Scientist: The target is a DUF7344 domain-containing protein from Haloarcula: MTDTTPTQEAIYGFEIFRHETRIRIVEELSSDDVPVDCATLADELPEEPSISTQSASSQEQALHHLHLPVLDKTDVITYDADALQITMFDPDRLATLIEVTQNLLQSLETGSRSDSPHNSR

The starting antibody Fv, numbered sequentially along each of its heavy (HC) and light (LC) chains, is: VH: EVQLVQSGAEVKKPGASVKVSCKASGYSFRFYNIHWVRQAPGQGLEWIGYIYTHNGATTYRRKFQGRVTMTADTSTSTVYMELSSLRSEDTAVYYCARPLTLVSLGQFAYWGQGTLVTVSS VL: DVQVTQSPSSLSASVGDRVTITCRSSQSLLDGQGINALSWYLHKPGKAPQLLIYEASKRLSGVPDRFSGSGSGTDFTLTISSLQPEDFATYYCQQSLGEHSTFGQGTKVEIK

Backbone model:
Amino acid sequence: MTDTTPTQEAIYGFEIFRHETRIRIVEELSSDDVPVDCATLADELPEEPSISTQSASSQEQALHHLHLPVLDKTDVITYDADALQITMFDPDRLATLIEVTQNLLQSLETGSRSDSPHNSR
Amino acid sequence: EVQLVQSGAEVKKPGASVKVSCKASGYSFRFYNIHWVRQAPGQGLEWIGYIYTHNGATTYRRKFQGRVTMTADTSTSTVYMELSSLRSEDTAVYYCARPLTLVSLGQFAYWGQGTLVTVSS
Amino acid sequence: DVQVTQSPSSLSASVGDRVTITCRSSQSLLDGQGINALSWYLHKPGKAPQLLIYEASKRLSGVPDRFSGSGSGTDFTLTISSLQPEDFATYYCQQSLGEHSTFGQGTKVEIK
């Protein structure tokens, strides 16, 4: 079995990194040991202007129904929706998606796929 | 709280090398680039390059290629920048900086306090 | 390399004045998502640079609302709607579209 295509990896990267709440989730999970309950994770998310417009119960509902399923699909986490637990967090998978997303954004500079004499990589 | 704490001021002779450290805390070190920026007296800000701390991959501005080396030690959450073959023009305050988000191409939201490197005969 | 050039290189203004600084890029800074890879910084002697504006127009949390950014593509503007004593500093724009970032040469804002 060979690699997932670069386009597929980029889609997964954007699913995480276009949404501030998902960025905060993976940052928090980078500091936690799994397993962690959905409710516990909701309580651990920092109060920030974009997040603090929702109660902790409202955050828990958004995690369970929206954010954790999206993250599970990327393989950065495993979410057991019946147990309401995150059971695995894969930091190497997250790092891979970061690199792919960064490389894509960088390649959108006009241009040069190949080295130029004075601006080569 | 994100913090970047740099090593102290250095005085060097032309032809020597300097190694500046930047110790990070308050976030997941391995998932962010660390950039280096300098300002010579009377001059503007000058970007030097970055390192992705997860795997040590580096990108350097061409004028520094061959003279700069960046390394990361994940066990101490510390990035190092070494500049060799120093000249008087390398006298500057050197800053480390972290992007705002995991995938930002720039947007340096967090900065070290700066390290003055003085190169004098 | 993408170059960015600021105008003016310096200016003098009084407290309460509206100040405008422009940044021009040698090529478009719109990325593949239609987002401008341009940031604005404030820098005072003896202190680290301070991010004010990113993505051309987004104000970093904690930055006063008198600071605003506008523009798209190649032409960008930083506006200080009512200059305060703490706003005299050197201001830099920064492009981060490509692999290599570059800063403008800076605009020194002096209070009369």
């Amino acid at each position: 079995m060979t690699d997932t295509t670069p386009t597929q990896e980029a889609i997964y990267g954007f699913e995480i990194f276009r949404h501030e709440t998902r960025i905060r989730i993976v940052e928090e999970l980078s500091s936690d040991d799994v397993p962690v309950d959905c409710a516990t994770l909701a309580d651990e998310l920092p109060e920030e202007p974009s997040i603090s417009t929702q109660s902790a119960s409202s955050q828990e509902q958004a995690l369970h129904h929206l954010h954790l399923p999206v993250l599970d699909k990327t393989d950065v986490i495993t979410y057991d929706a019946d147990a309401l637990q995150i059971t695995m967090f894969d930091p190497d998978r997250l790092a891979t998606l970061i690199e792919v997303t960064q490389n894509l954004l960088q390649s959108l500079e006009t241009g040069s796929r190949s080295d130029s004499p004075h601006n080569s990589r | 709280e994100v913090q970047l704490v740099q090593s102290g001021a250095e005085v060097k002779k032309p032809g020597a090398s300097v190694k500046v450290s930047c110790k990070a805390s308050g976030y997941s070190f391995r998932f962010y680039n660390i950039h280096w920026v300098r300002q010579a007296p009377g001059q503007g800000l000058e970007w030097i390059g970055y390192i992705y701390t997860h795997n040590g991959a580096t990108t350097y501005r061409r004028k520094f290629q061959g003279r700069v080396t960046m390394t990361a030690d994940t066990s101490t959450s510390t990035v190092y920048m070494e500049l060799s073959s120093l000249r008087s023009e390398d006298t500057a305050v050197y800053y480390c900086a972290r992007p705002l988000t995991l995938v930002s191409l720039g947007q340096f939201a967090y900065w070290g306090q700066g390290t003055l490197v003085t190169v004098s005969s | 390399d993408v170059q960015v050039t600021q105008s003016p290189s310096s200016l003098s203004a009084s407290v309460g004045d509206r100040v405008t600084i422009t940044c021009r890029s040698s090529q478009s800074l719109l990325d593949g998502q239609g987002i401008n890879a341009l940031s604005w910084y404030l820098h005072k002697p003896g202190k680290a640079p301070q991010l004010l504006i990113y993505e051309a127009s987004k104000r970093l949390s904690g930055v006063p609302d008198r600071f605003s950014g506008s523009g798209s593509g190649t032409d960008f503007t930083l506006t200080i709607s009512s200059l305060q004593p703490e706003d005299f500093a050197t201001y830099y724009c920064q492009q981060s579209l490509g692999e290599h970032s570059t800063f403008g040469q800076g605009t020194k804002v002096e209070i009369k």

Colleague: Every structure and outcome here reflects a computed picture of the interface rather than a laboratory measurement.

Scientist: What happens in the first trial, with tyrosine in place of HC Arg30 and lysine in place of LC Gly98?

Colleague: The pair is predicted to impair binding, so the start remains the running best. HC Tyr30 offers target Asp92 a hydrogen bond where arginine makes a salt bridge. LC Lys98 gains a salt bridge with target Glu109, which glycine only grazes. With contacts both gained and lost, neither swap can be singled out.

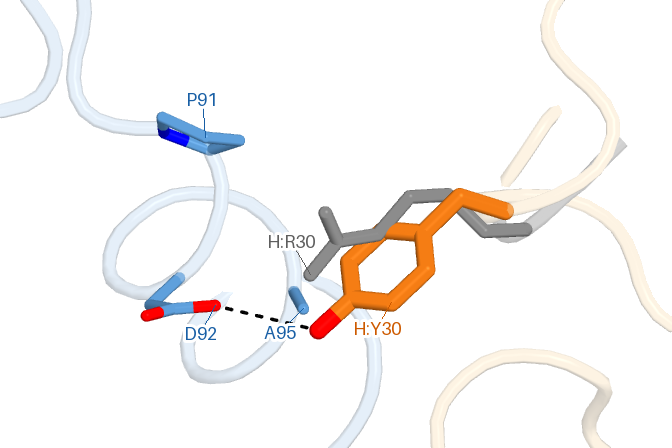
Tyrosine (orange) in place of HC Arg30 (gray), with target Pro91, Asp92 and Ala95 in blue. These views use one predicted model apiece and draw its polar contacts as dashes; a bond that most other predictions lack is treated as absent in the text.

Scientist: And asparagine in place of LC Asp31?

Colleague: That variant is predicted to bind more tightly and becomes the running best. Aspartate has no consistent contact, while asparagine brushes target Leu105, Leu108 and Thr110. Such light contacts explain little, though shedding a negative charge may help against this acidic target.

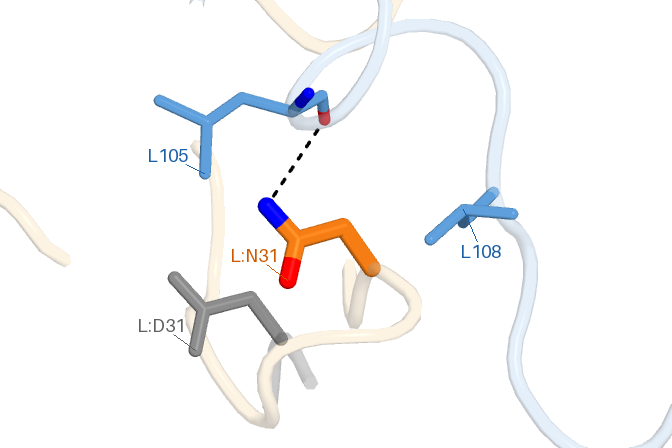
Asparagine in place of LC Asp31, with target Leu105 and Leu108.

Scientist: What about tryptophan in place of LC Leu30, together with histidine in place of LC Leu97?

Colleague: These are predicted to impair binding, and neither is kept. LC His97 hydrogen-bonds to target Glu109, which leucine hardly reaches. But LC Trp30 loses leucine's faint contact with target Leu108 and Thr110, and HC Tyr52 comes off target Glu99. New hydrogen bonds do not guarantee a better interface overall.

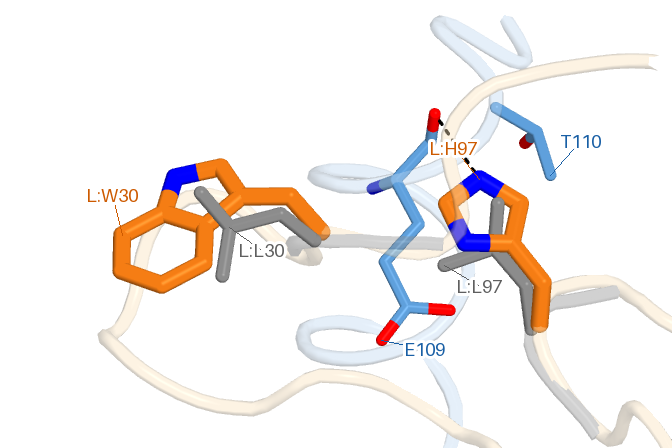
Histidine in place of LC Leu97 and tryptophan in place of LC Leu30, with target Glu109 and Thr110 and the old binder laid onto the new pose.

Scientist: How does the design fare with glycine in place of HC Tyr52 and aspartate in place of HC Leu102?

Colleague: It is predicted to bind far more weakly, so the running best stands. Beforehand, HC Tyr52 rests against target Glu99, while HC Leu102 sits against target Phe17 and Ile98 and bonds through its backbone to target Gln102. The variant cannot be placed reliably, so its contacts are unknown. Removing a ring and putting a charge against a hydrophobic patch could both be costly, but this trial cannot separate them.

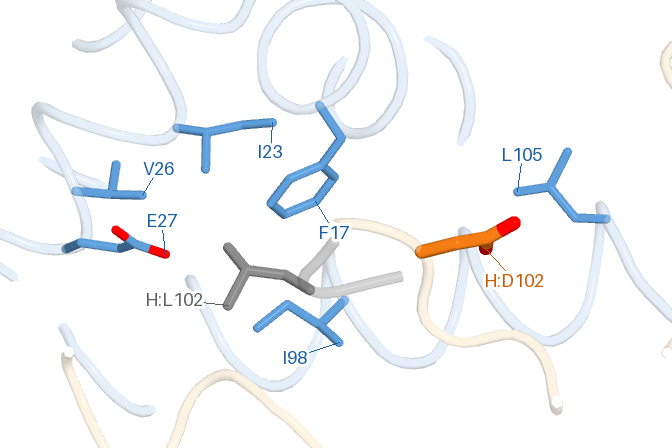
Aspartate in place of HC Leu102, laid onto the earlier design's pose, with target residues including Phe17, Ile23 and Ile98.

Scientist: What does leucine in place of HC Phe31 do?

Colleague: It is predicted to impair binding and is set aside. The phenylalanine ring spans target Ser30, Pro91, Leu94, Ala95 and Ile98, of which leucine retains only Leu94. HC Leu102 also loses target Phe17, and HC Val103 loses target Ile98 and Thr101. In this design, the smaller side chain seems to loosen packing beyond its own loop.

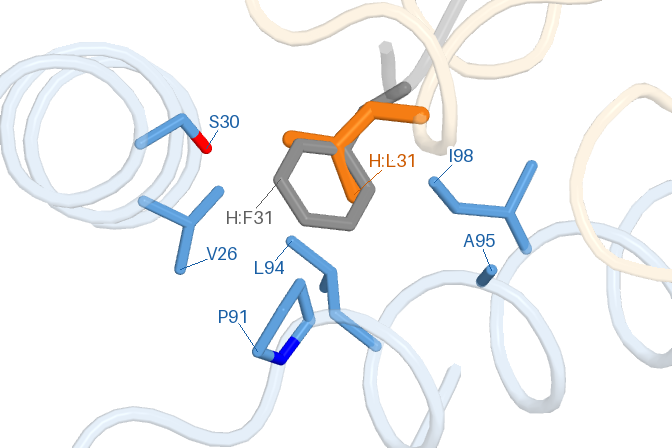
Leucine in place of HC Phe31, with target residues including Pro91, Leu94, Ala95 and Ile98.

Scientist: And methionine in place of HC Tyr32?

Colleague: The variant is predicted to bind more weakly, so tyrosine stays. Tyrosine hydrogen-bonds to target Glu27, whereas methionine, with no hydroxyl, only skims it. The binder also shifts, and HC Asn55 loses its hydrogen bond to target Glu99, so the cost may be partly indirect.

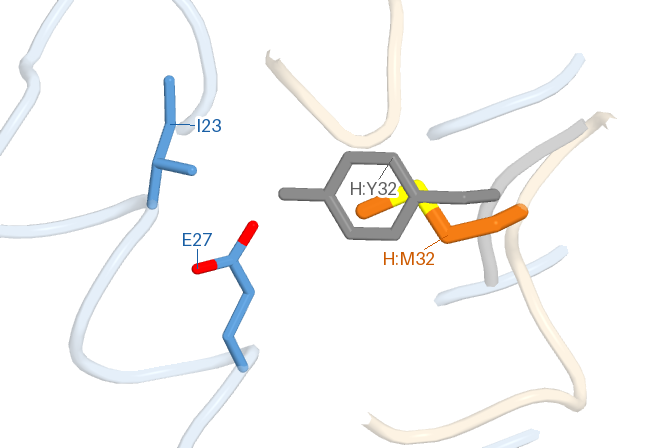
Methionine in place of HC Tyr32, with target Ile23 and Glu27.

Scientist: What comes of isoleucine in place of HC Phe31, plus arginine in place of HC Leu105?

Colleague: Together they are predicted to impair binding, and both are dropped. HC Arg105 hydrogen-bonds to target Asn103 and Gln106, where leucine simply leans on the latter. HC Ile31 meets target Glu27 and Leu94 but gives up the rest of the ring's patch. As the pose moves, HC Val103 leaves target Ile98 and Thr101. The lost packing may outweigh the added polar contacts.

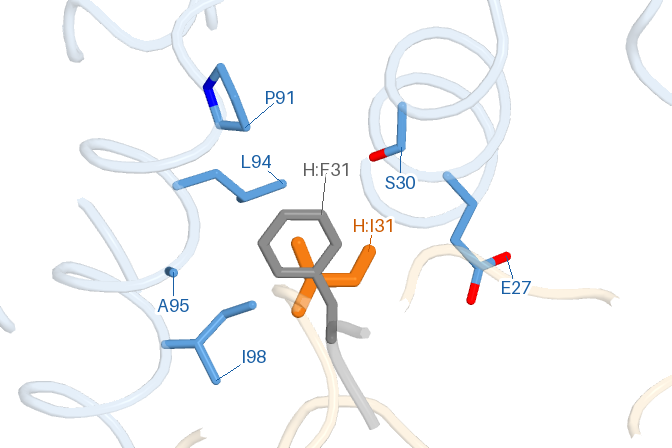
Isoleucine in place of HC Phe31, with target residues including Glu27, Pro91, Leu94 and Ile98.

Scientist: How about leucine in place of HC Tyr52?

Colleague: This design is predicted to bind more weakly than the running best, which is unchanged. Tyrosine lies against target Glu99, but leucine only grazes that residue and target Gln102. HC Phe31 also loses target Ala95. Leucine probably lacks the reach and flat face to cover this part of the helix.

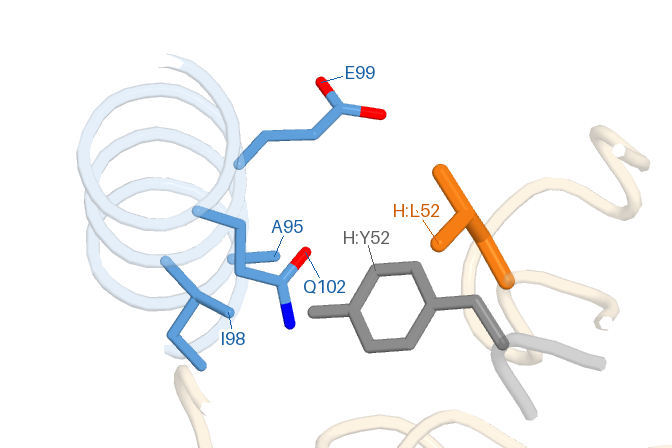
Leucine in place of HC Tyr52, with target Ala95, Ile98, Glu99 and Gln102.

Scientist: What happens with serine in place of HC Asn55 and valine in place of LC Gly32?

Colleague: The pair is predicted to improve binding, and both swaps join LC Asn31 in the running best. HC Ser55 preserves the hydrogen bond to target Glu99. LC Gly32 has only a backbone hydrogen bond with target Leu108, whereas valine nestles against target Leu108 and Glu109 and bonds to the latter through its backbone. The pose shifts, bringing HC Tyr52 onto target Gln102 and taking HC Val103 off target Ile98 and Thr101. Valine's added surface may help, but neither swap is tested alone.

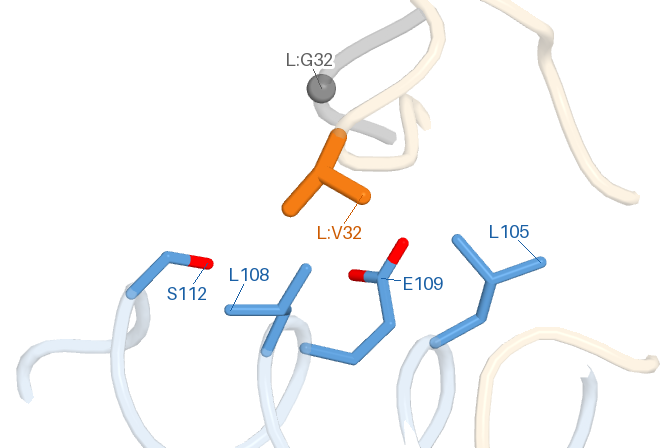
Valine in place of LC Gly32, with target Leu105, Leu108, Glu109 and Ser112 and the old binder laid onto the new pose.

Scientist: And glutamate in place of HC Tyr52?

Colleague: That swap is predicted to impair binding severely and is not kept. Tyrosine covers target Glu99 and Gln102, while glutamate finds no stable contact. HC Ser55 loses its hydrogen bond to target Glu99, and HC His54 comes off target Asp92. Repulsion from target Glu99 probably compounds the loss of the ring.

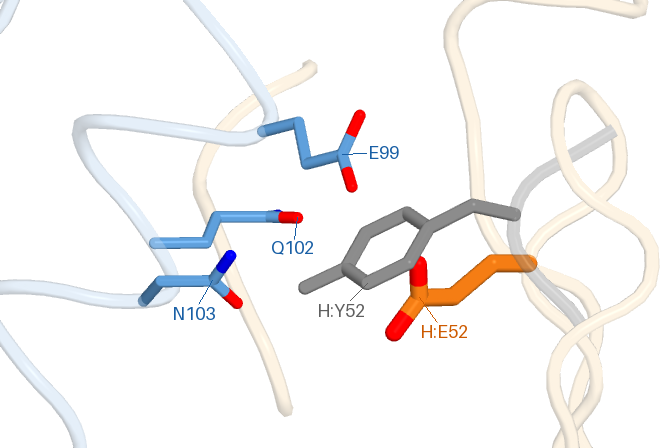
Glutamate in place of HC Tyr52, with target Glu99, Gln102 and Asn103.

Scientist: What about isoleucine in place of HC Arg30?

Colleague: The variant is predicted to bind more tightly, making it the running best. Isoleucine gives up the salt bridge with target Asp92 but keeps the packing against target Pro91 and Ala95, and HC His54 gains a hydrogen bond to that aspartate. A compact hydrophobic side chain seems to suit this spot, with histidine supplying the polar partner.

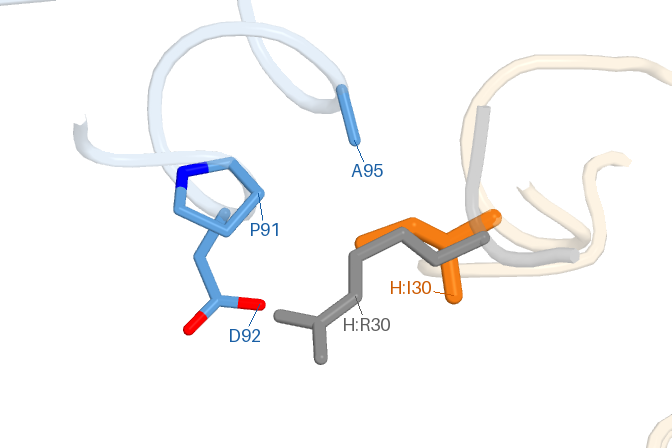
Isoleucine in place of HC Arg30, with target Pro91, Asp92 and Ala95.

Scientist: On this running best, what does leucine in place of HC Phe31 do?

Colleague: Predicted binding is about the same, and phenylalanine stays. Here leucine matches the ring's contacts with target Pro91, Leu94, Ala95 and Ile98. The same swap sheds most of those in the earlier design, which suggests that its cost depends on the pose and the surrounding residues.

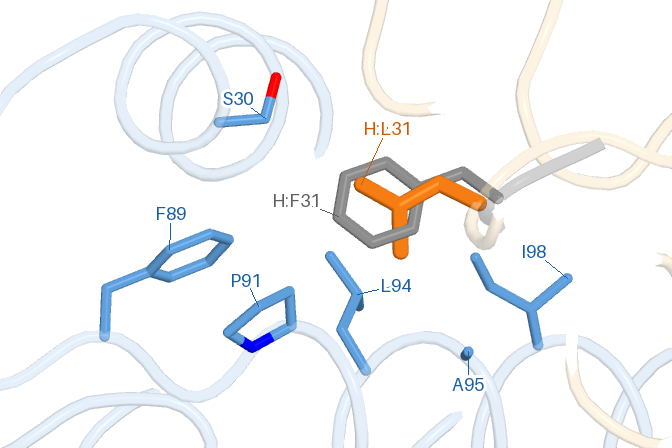
Leucine in place of HC Phe31, with target residues including Phe89, Pro91, Leu94 and Ile98.

Scientist: And asparagine in place of HC Ser28?

Colleague: It is predicted to leave binding essentially unchanged and is not carried forward. Serine only brushes target Ser30, and asparagine adds an equally faint touch on target Pro91. This position seems too peripheral for the swap to matter.

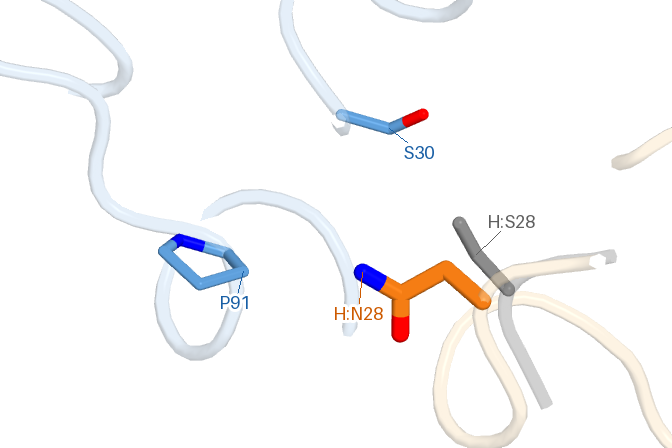
Asparagine in place of HC Ser28, with target Ser30 and Pro91.

Scientist: How does isoleucine in place of LC Val32 fare?

Colleague: The variant is predicted to bind about as tightly, so valine remains. Both residues lie against target Leu108 and Glu109 and make the same backbone hydrogen bond. The extra carbon apparently adds little.

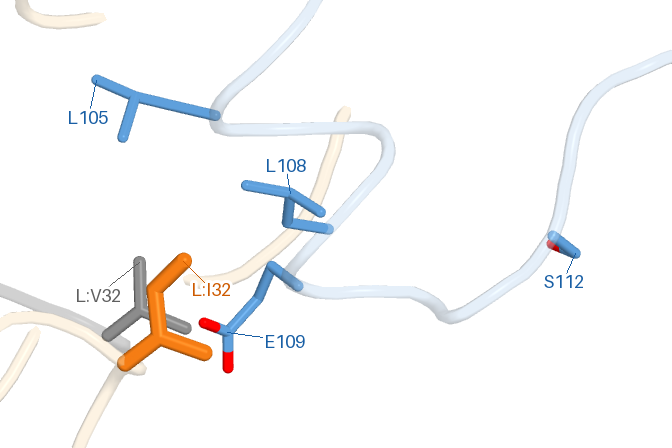
Isoleucine in place of LC Val32, with target Leu105, Leu108, Glu109 and Ser112.

Scientist: Which design ranks highest overall?

Colleague: The one carrying HC Ile30, HC Ser55, LC Asn31 and LC Val32. It is predicted to bind far more tightly than the start, and its interface is modelled with confidence. Its sequence is: VH: EVQLVQSGAEVKKPGASVKVSCKASGYSFIFYNIHWVRQAPGQGLEWIGYIYTHSGATTYRRKFQGRVTMTADTSTSTVYMELSSLRSEDTAVYYCARPLTLVSLGQFAYWGQGTLVTVSS VL: DVQVTQSPSSLSASVGDRVTITCRSSQSLLNVQGINALSWYLHKPGKAPQLLIYEASKRLSGVPDRFSGSGSGTDFTLTISSLQPEDFATYYCQQSLGEHSTFGQGTKVEIK

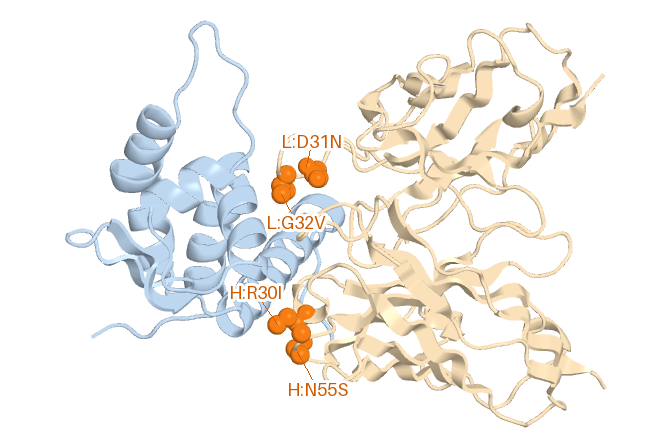
The whole final complex, with the target pale blue, the binder pale orange and the side chains that differ from the start as orange spheres.

Scientist: So what does this target want from a binder?

Colleague: The predictions favor hydrophobic packing along its helices. HC Ile30 and Phe31 cover the patch around target Pro91 and Ala95, while HC Leu102 and Val103 meet target Phe17. HC position 52 favors tyrosine over leucine or glutamate, lying across target Glu99 and Gln102. Further along, HC Leu105 meets target Gln106, and either valine or isoleucine at LC position 32 fits against target Leu108 and Glu109.

They also favor hydrogen-bond partners for the target's acids, with HC His54 at target Asp92 and HC Ser55 at target Glu99. Neutral asparagine is preferred to aspartate at LC position 31, and tyrosine to methionine at HC position 32.

They argue against a negative charge at HC position 52 and, less certainly, at HC position 102. Shrinking HC Phe31 is risky unless its packing survives, and added salt bridges or hydrogen bonds should not be assumed to make up for contacts lost elsewhere.